The starting design was a 78-residue, three-helix minibinder that laid its first and third helices against a DOMON-like domain-containing protein from Brevundimonas.

Target: MILNAALSAFGASGFHNSEAITVEFDIEGRSWIHVSFRLSGFGGQVVLPEWLDSIAATHARRSADYAAAFVANRNGKKANPLTASDPDLGRADGLWRTTCFEVFAQLRDGSYAEFNISPSGQWAAYHFSSYREGGGNLDGHVQVIRSEQAGGAFELDAILHWPEWPHIDRIALSAVIEASDGSLSYWALAHPSDKPDFHHPDSFVLELS

Starting design: SKEKSRILAKIDSLAYFIYELEEKILEDDDDEDKEEDEKKIKKAVKKIFKLIELLKDVDDGEIKKNLKKIKKNLKEVF

Folding the sequences together gives this model.
Amino acid sequence: MILNAALSAFGASGFHNSEAITVEFDIEGRSWIHVSFRLSGFGGQVVLPEWLDSIAATHARRSADYAAAFVANRNGKKANPLTASDPDLGRADGLWRTTCFEVFAQLRDGSYAEFNISPSGQWAAYHFSSYREGGGNLDGHVQVIRSEQAGGAFELDAILHWPEWPHIDRIALSAVIEASDGSLSYWALAHPSDKPDFHHPDSFVLELS
Amino acid sequence: SKEKSRILAKIDSLAYFIYELEEKILEDDDDEDKEEDEKKIKKAVKKIFKLIELLKDVDDGEIKKNLKKIKKNLKEVF
Repeated sequence: MILNAALSAFGASGFHNSEAITVEFDIEGRSWIHVSFRLSGFGGQVVLPEWLDSIAATHARRSADYAAAFVANRNGKKANPLTASDPDLGRADGLWRTTCFEVFAQLRDGSYAEFNISPSGQWAAYHFSSYREGGGNLDGHVQVIRSEQAGGAFELDAILHWPEWPHIDRIALSAVIEASDGSLSYWALAHPSDKPDFHHPDSFVLELS
Repeated sequence: SKEKSRILAKIDSLAYFIYELEEKILEDDDDEDKEEDEKKIKKAVKKIFKLIELLKDVDDGEIKKNLKKIKKNLKEVF
């Protein structure tokens, strides 16, 4: 199932109509999803954290483990590449202090996950039992597979791994955008409060049924 | 470089994709779905080889070692 959405800036009455953040979701009842964020119309006035070279070795190592597991499975020998890789490499807290893209996924019991994705290739994933209760690390991970500026737009593609994706009820989407002057703007599908609050229960407006 | 790191991320995603598709093929009892999934695997493996070629000048020994492992394992797919 492919979903498309557009984010709105908090307090948008003063914002220029040229600025747009759009999101495409690909979710197919698997333990992972593909998400694409596209930033356009900002005139290049956005701080985009630089890609960190330190995660390159992780990608190479995991790729080799997946390729080996693929061959092993093809030859009738079960292999689990996830036990051979460090799934937490690239994980970092505080990514929302600058430009950061966020996916929230809510289960039917009201618990939810928060995924934070940086243009740097760093990411975080947290679990909450209810509105802002918890916030410990989620047993999941993120692969940022594209982080590029081209043609006046910025595009970020990521694979979000979490076994609970088939059971997700609702989605919230948001972004923090740092302008080149250091100011932050807060973008979301919905702004149900008089202040930016991406965790607000009424912000989970995207239904998966 | 940062561009090389992004290419490695793409390879990682494609390697994960072929691993997942092979697990699906092993569980699936529909021969037509298996044939389509095998075509997707071959296409993804060709992409992996093209991306590895873009990394031929990488000087990190650990990265070189892992890229060689990928090529060795996937050599016989097509």

The binder's first helix ran from target Trp51 to the helical stretch bearing target Tyr66, Phe70 and Arg74, passing nearby strands. Its third helix covered an alanine-rich surface formed by target Ala60, Ala64 and Ala67. All structures described here were modeled, and all binding outcomes were predicted from them rather than measured.

## Round 1: I18A/F49Y/I70T/N73A

Predicted binding after I18A/F49Y/I70T/N73A remained comparable to that of the starting design, which stayed the running best. Binder Thr70 traded some packing for hydrogen bonds to target Ser63 and the Ala64 backbone, perhaps an even exchange. Binder Ala18 still reached target Phe70, Ala73 lost target Val71, and binder Tyr49 lay outside the interface.

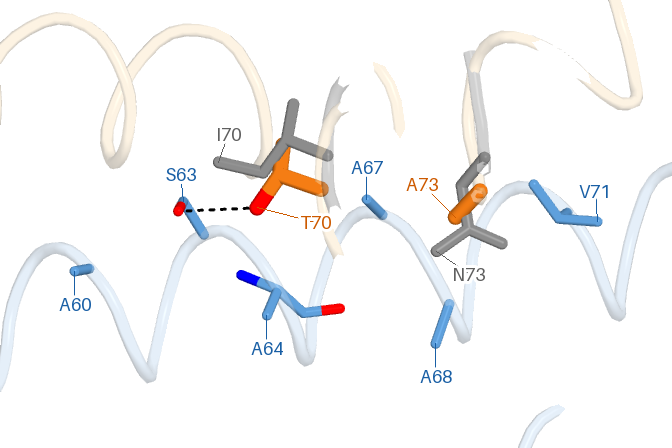
I70T and N73A beside target Ser63, Ala64 and Ala67, with old side chains gray, new ones orange and target residues blue. These views use one predicted model apiece and draw its polar contacts as dashes; the description keeps to bonds found in a majority of the models.

## Round 2: L8S/I70Q/V77Y

With L8S/I70Q/V77Y, modeled binding appeared greatly diminished, and the changes were dropped. Binder Leu8 and Ile70 had covered the target's alanines, and binder Val77 had touched target Phe70. The variant could not be placed reliably, but polar replacements plausibly suited the alanine surface poorly.

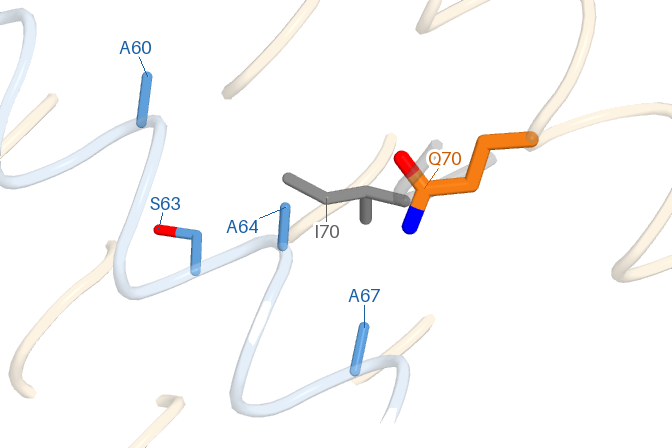
I70Q overlaid on the earlier pose, near target Ser63, Ala64 and Ala67.

## Round 3: A15S/Y19F/E22Q

In the A15S/Y19F/E22Q variant, the predicted interaction was preserved, leaving the running best unchanged. Binder Ser15 and Phe19 retained their predecessors' packing. Binder Gln22 replaced the salt bridge to target Arg74 with a hydrogen bond, suggesting that a charge was dispensable there.

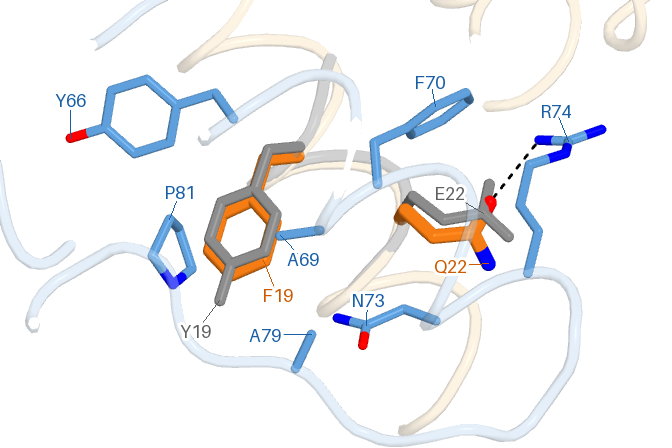
Y19F and E22Q beside target Tyr66, Phe70 and Arg74.

## Round 4: A15Y/Y19M/E22D

Computed binding deteriorated after A15Y/Y19M/E22D, which was discarded. Binder Asp22 kept the salt bridge, but Met19 lost target Pro81. The binder's bulky Tyr15 reached target Ala67 while its Ile70 and Leu74 lost that residue, as though the ring had crowded out the third helix.

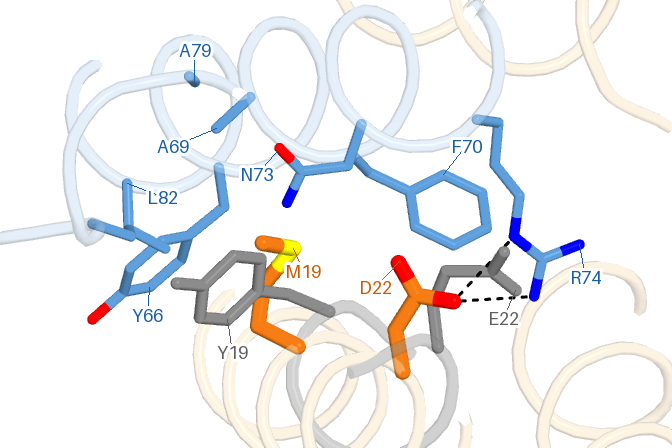
Y19M and E22D near target Tyr66, Phe70 and Arg74.

## Round 5: E23Q/N66D/I70R

In the presence of E23Q/N66D/I70R, predicted binding appeared sharply diminished, so the running best stood. No dependable arrangement emerged. Binder Glu23 had only grazed the target, whereas Asn66 and Ile70 had rested on its alanine-rich face, where burying new charges was probably costly.

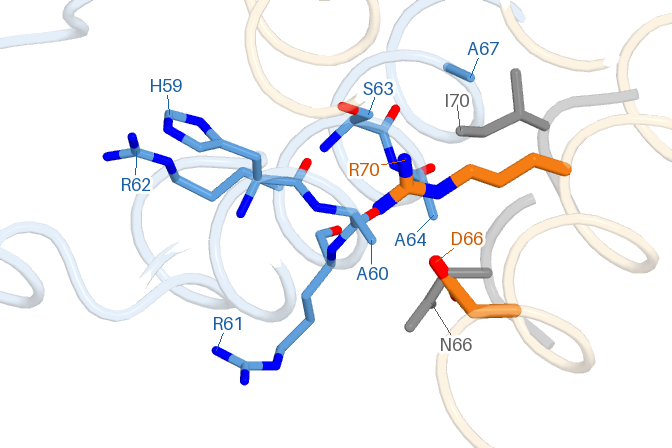
I70R and N66D overlaid on the earlier pose, near target Ala60, Arg61 and Ala64.

## Round 6: I18E/Y19D/E22I/N66L

In the I18E/Y19D/E22I/N66L variant, the modeled interaction was severely weakened, and the set was rejected. Its placement was uncertain. Acids at binder positions 18 and 19 likely disrupted packing around target Tyr66 and Phe70, and binder Ile22 could offer no polar partner to target Arg74.

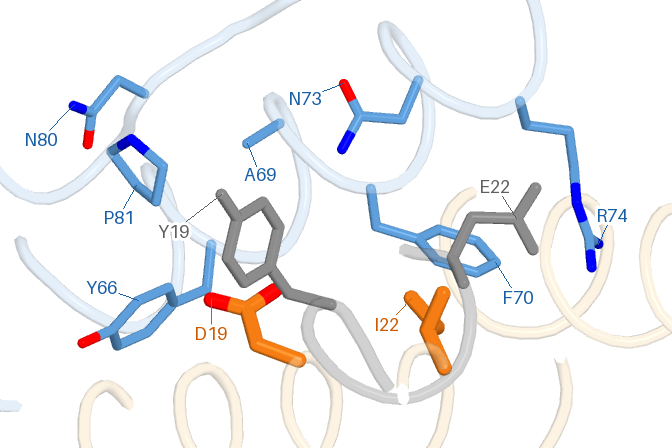
Y19D and E22I overlaid on the earlier pose, near target Tyr66, Phe70 and Arg74.

## Round 7: S5N/S13Y/Y16M

Predicted binding after S5N/S13Y/Y16M improved greatly, making this the running best. Binder Asn5 exchanged a hydrogen bond to target Trp51 for one to the target's Ala56 backbone. Binder Tyr13 covered target Ile145 and Ile159, nonpolar strand residues that serine had scarcely reached. Binder Met16 stayed against target Tyr66 and His161 without tyrosine's hydrogen bond. Any of these changes could have contributed.

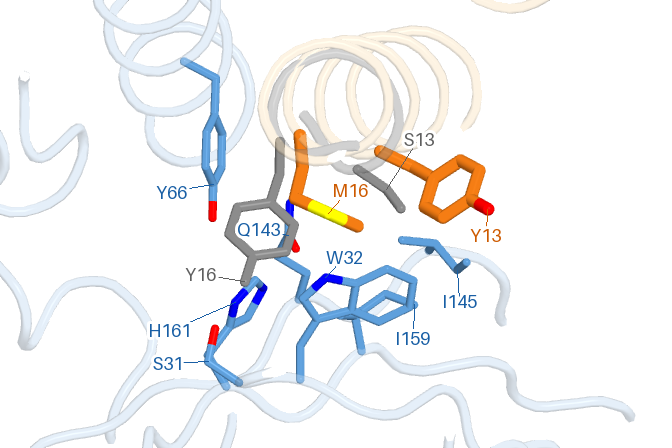
Y16M and S13Y among target Tyr66, Ile145, Ile159 and His161.

## Round 8: N5A/M16Y/E27K

With N5A/M16Y/E27K, computed binding appeared much diminished, and nothing was kept. Binder Ala5 lost the packing on target Trp51 and the bond to target Ala56, while binder Asp12 lost its salt bridge to target Arg62. Hydrogen bonds from binder Tyr16 to target Trp32 and His161 evidently did not compensate. Binder Lys27 made no lasting contact.

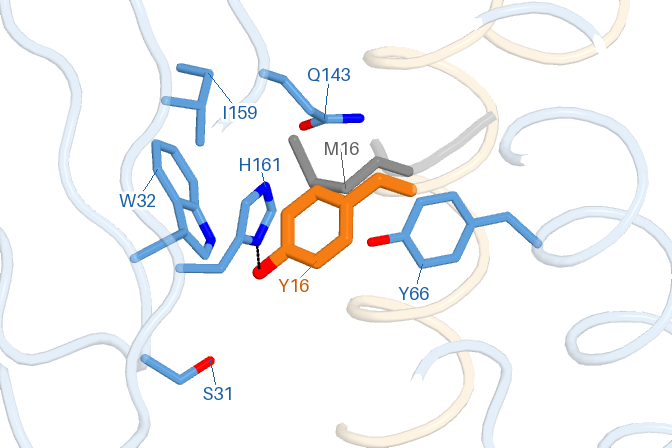
M16Y beside target Trp32, Tyr66 and His161.

## Round 9: K4R/N5S/M16Y

In the K4R/N5S/M16Y variant, the predicted interaction was greatly weakened, and the running best held. Binder Ser5 lacked the bond to target Ala56, Tyr16 packed where methionine had, and Arg4 had no steady partner. Because binder Tyr13 was still present, the earlier gain probably depended on Asn5, Met16 or both.

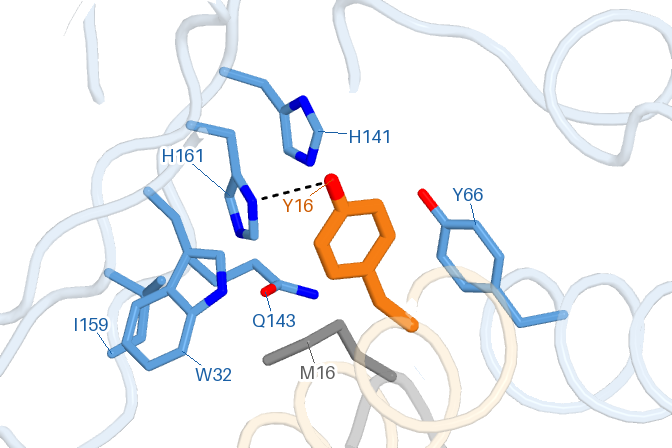
M16Y near target Tyr66, Ile159 and His161.

## Round 10: D12Q/A15N/Y19F/E38D

Modeled binding deteriorated after D12Q/A15N/Y19F/E38D, which was set aside. Binder Gln12 gave up aspartate's salt bridge to target Arg62 and its hydrogen bonds to target His59 and Gln143. Binder Phe19 lacked the hydroxyl that had bonded to the target's Ala79 backbone. These losses offered a likely explanation, since binder positions 15 and 38 kept their contacts.

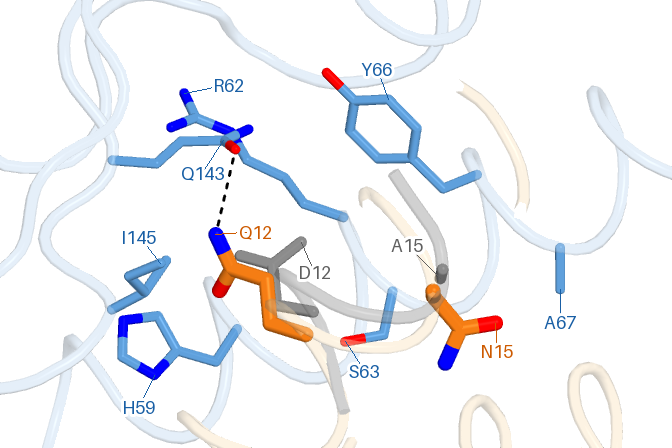
D12Q and A15N beside target His59, Arg62, Ser63 and Gln143.

## Round 11: K4Y/L8Y/N66L

In the presence of K4Y/L8Y/N66L, predicted binding appeared diminished, and the changes were dropped. Binder Leu66 retained asparagine's contacts, and Tyr4 found no steady ones. Binder Tyr8 traded target Ala60 for His59, while binder Asn5 lost its bond to the target backbone, possibly because the larger ring shifted the helix.

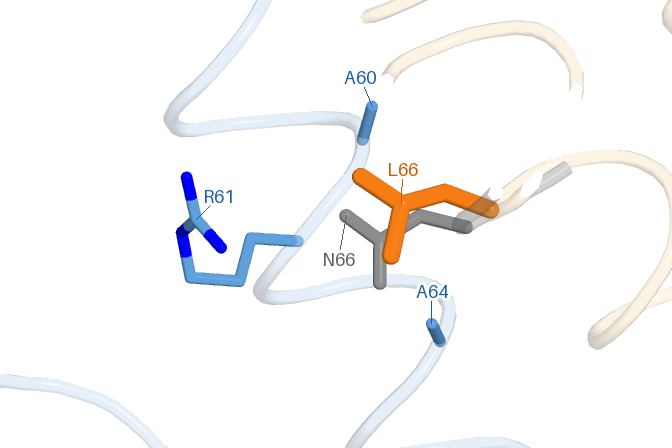
N66L beside target Ala60, Arg61 and Ala64.

## Round 12: L8A/D12F/I70T/N73L

In the L8A/D12F/I70T/N73L variant, the computed interaction was strengthened, giving a new running best. Binder Phe12 surrendered aspartate's polar side-chain bonds but spanned from target His59, Arg62 and Tyr66 to the target's strand residues Gln143, Ile145, Ile159 and His161. Burying this ring plausibly repaid the loss, perhaps helped by the smaller Ala8 one turn away, although neither was tested alone. Binder Thr70 bonded to the target's Ala64 backbone, and binder Leu73 covered target Ala67 and Ala68.

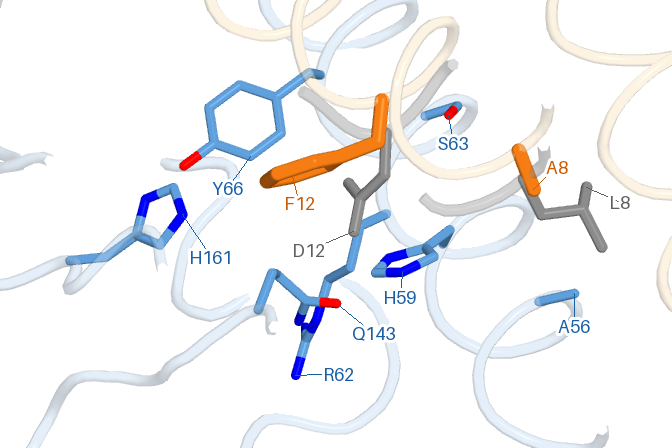
D12F and L8A among target Ala56, His59, Arg62, Tyr66 and Gln143.

## Round 13: Y19V/E23L/L74F

Predicted binding after Y19V/E23L/L74F remained comparable, so the running best was retained. Binder Val19 still touched target Tyr66 and Phe70 but lost Ala69 and Pro81, and binder Leu23 could not hydrogen-bond to target Asn73. Binder Phe74 kept leucine's partners. New packing elsewhere, including binder Val77 on target Phe70, may have offset the losses.

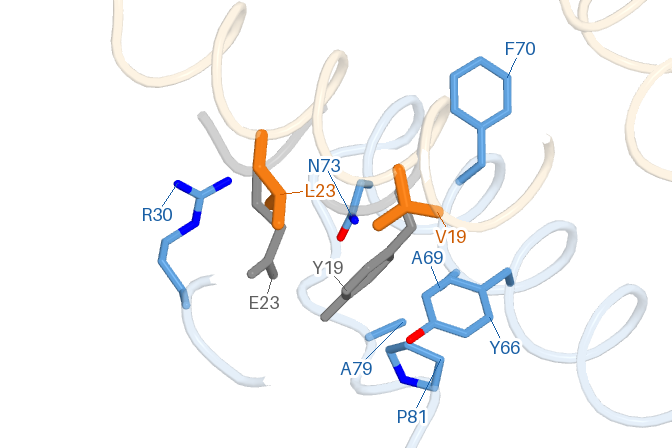
Y19V and E23L near target Tyr66, Phe70 and Asn73.

## Round 14: K10D/E22Q/K69Y

With K10D/E22Q/K69Y, modeled binding appeared enhanced, and the variant became the running best. Binder Gln22 replaced a salt bridge with hydrogen bonds to target Arg74 and the Phe70 backbone, as suits an amide that both donates and accepts. Binder Asp10 had no steady contact, and Tyr69 only brushed target Ala64. The backbone bond may have helped, but E22Q had also appeared in the neutral round 3, so its share remained uncertain.

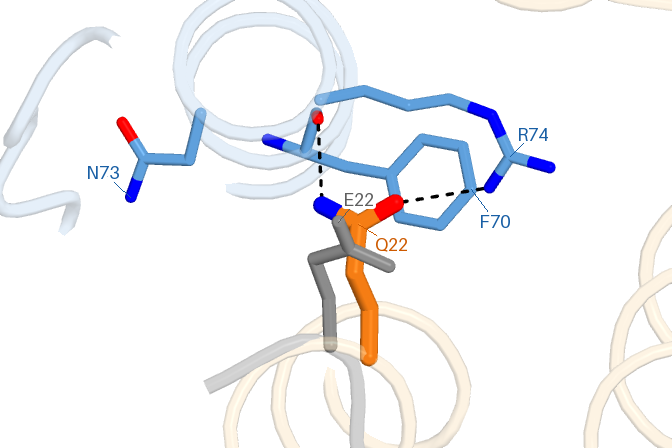
E22Q beside target Phe70, Asn73 and Arg74.

## Round 15: K4E/N5S/F12E/Q22E

In the K4E/N5S/F12E/Q22E variant, the predicted interaction was greatly weakened, and the set was discarded. Binder Glu12 hydrogen-bonded to target His59 and Gln143 but abandoned target Ile145 and Ile159. Binder Ser5 and Glu22 lost their predecessors' bonds to the target backbone, and Glu4 left target Ala56. The new polar contacts apparently could not replace all this.

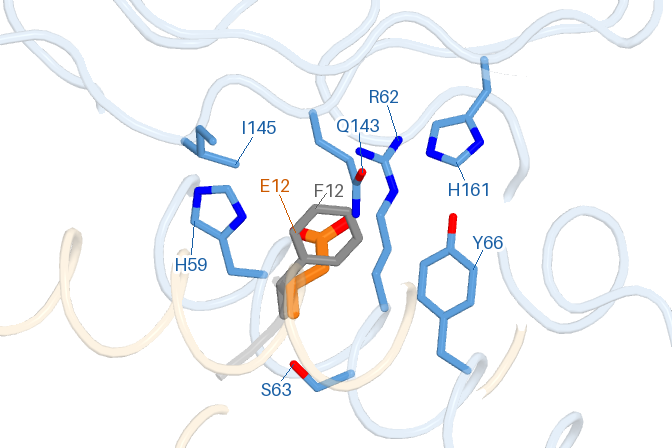
F12E among target His59, Arg62, Gln143 and Ile145.

## Round 16: R6Q/F12Y/A15G

Computed binding deteriorated sharply after R6Q/F12Y/A15G, and the running best stood. Without a trustworthy placement, the causes could only be inferred. Binder Gln6 removed the charge that had paired with target Glu148, Tyr12 may have forced a hydroxyl into a snug site, and Gly15 may have loosened the binder's helix.

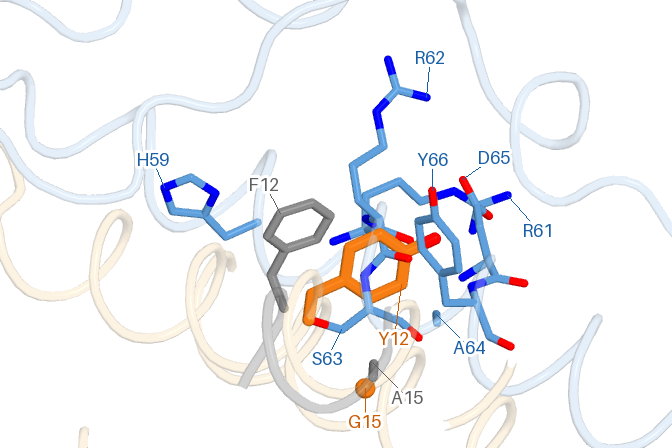
F12Y and A15G overlaid on the earlier pose, near target His59, Ser63 and Tyr66.

## The resulting design

The best design came from round 14 and carried the changes of rounds 7, 12 and 14. It was predicted to bind far better than the start, with a confidently modeled interface.

Final design: SKEKNRIAADIFYLAMFIYELQEKILEDDDDEDKEEDEKKIKKAVKKIFKLIELLKDVDDGEIKKNLKYTKKLLKEVF

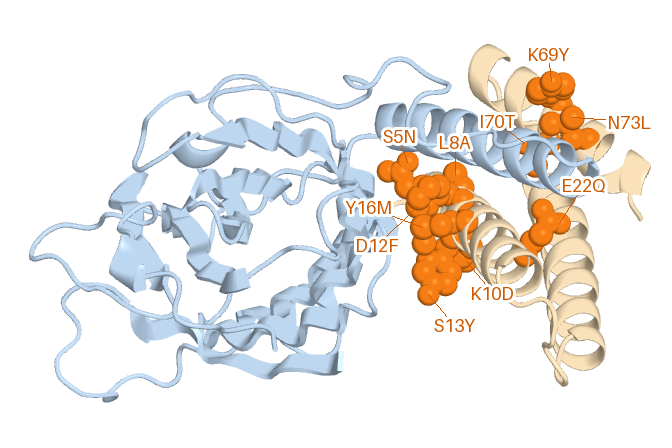
The final complex, with the target pale blue, the binder pale orange and side chains differing from the start as orange spheres.

Because changes always came in groups, preferences at single positions remained inferences. The predictions favored a nonpolar center of binder Phe12, Tyr13 and Met16 against target Tyr66 and the neighboring strands, with small alanines at binder positions 8 and 15. On either side they favored amides, binder Asn5 and Gln22, that bonded to the target backbone. Binder Ile18 and Leu74 covered target Phe70, while binder Arg6 and Glu38 paired with target Glu148 and Arg74, respectively. Binder position 19 accepted tyrosine, phenylalanine or valine, and position 70 accepted isoleucine or threonine against the alanine-rich face.

The predictions disfavored binders with glutamine or arginine at 70, acids at 18 and 19, serine or tyrosine at 8, or glycine, asparagine or tyrosine at 15. They also disfavored sets that shortened Asn5 or replaced Phe12, even with a residue as similar as tyrosine.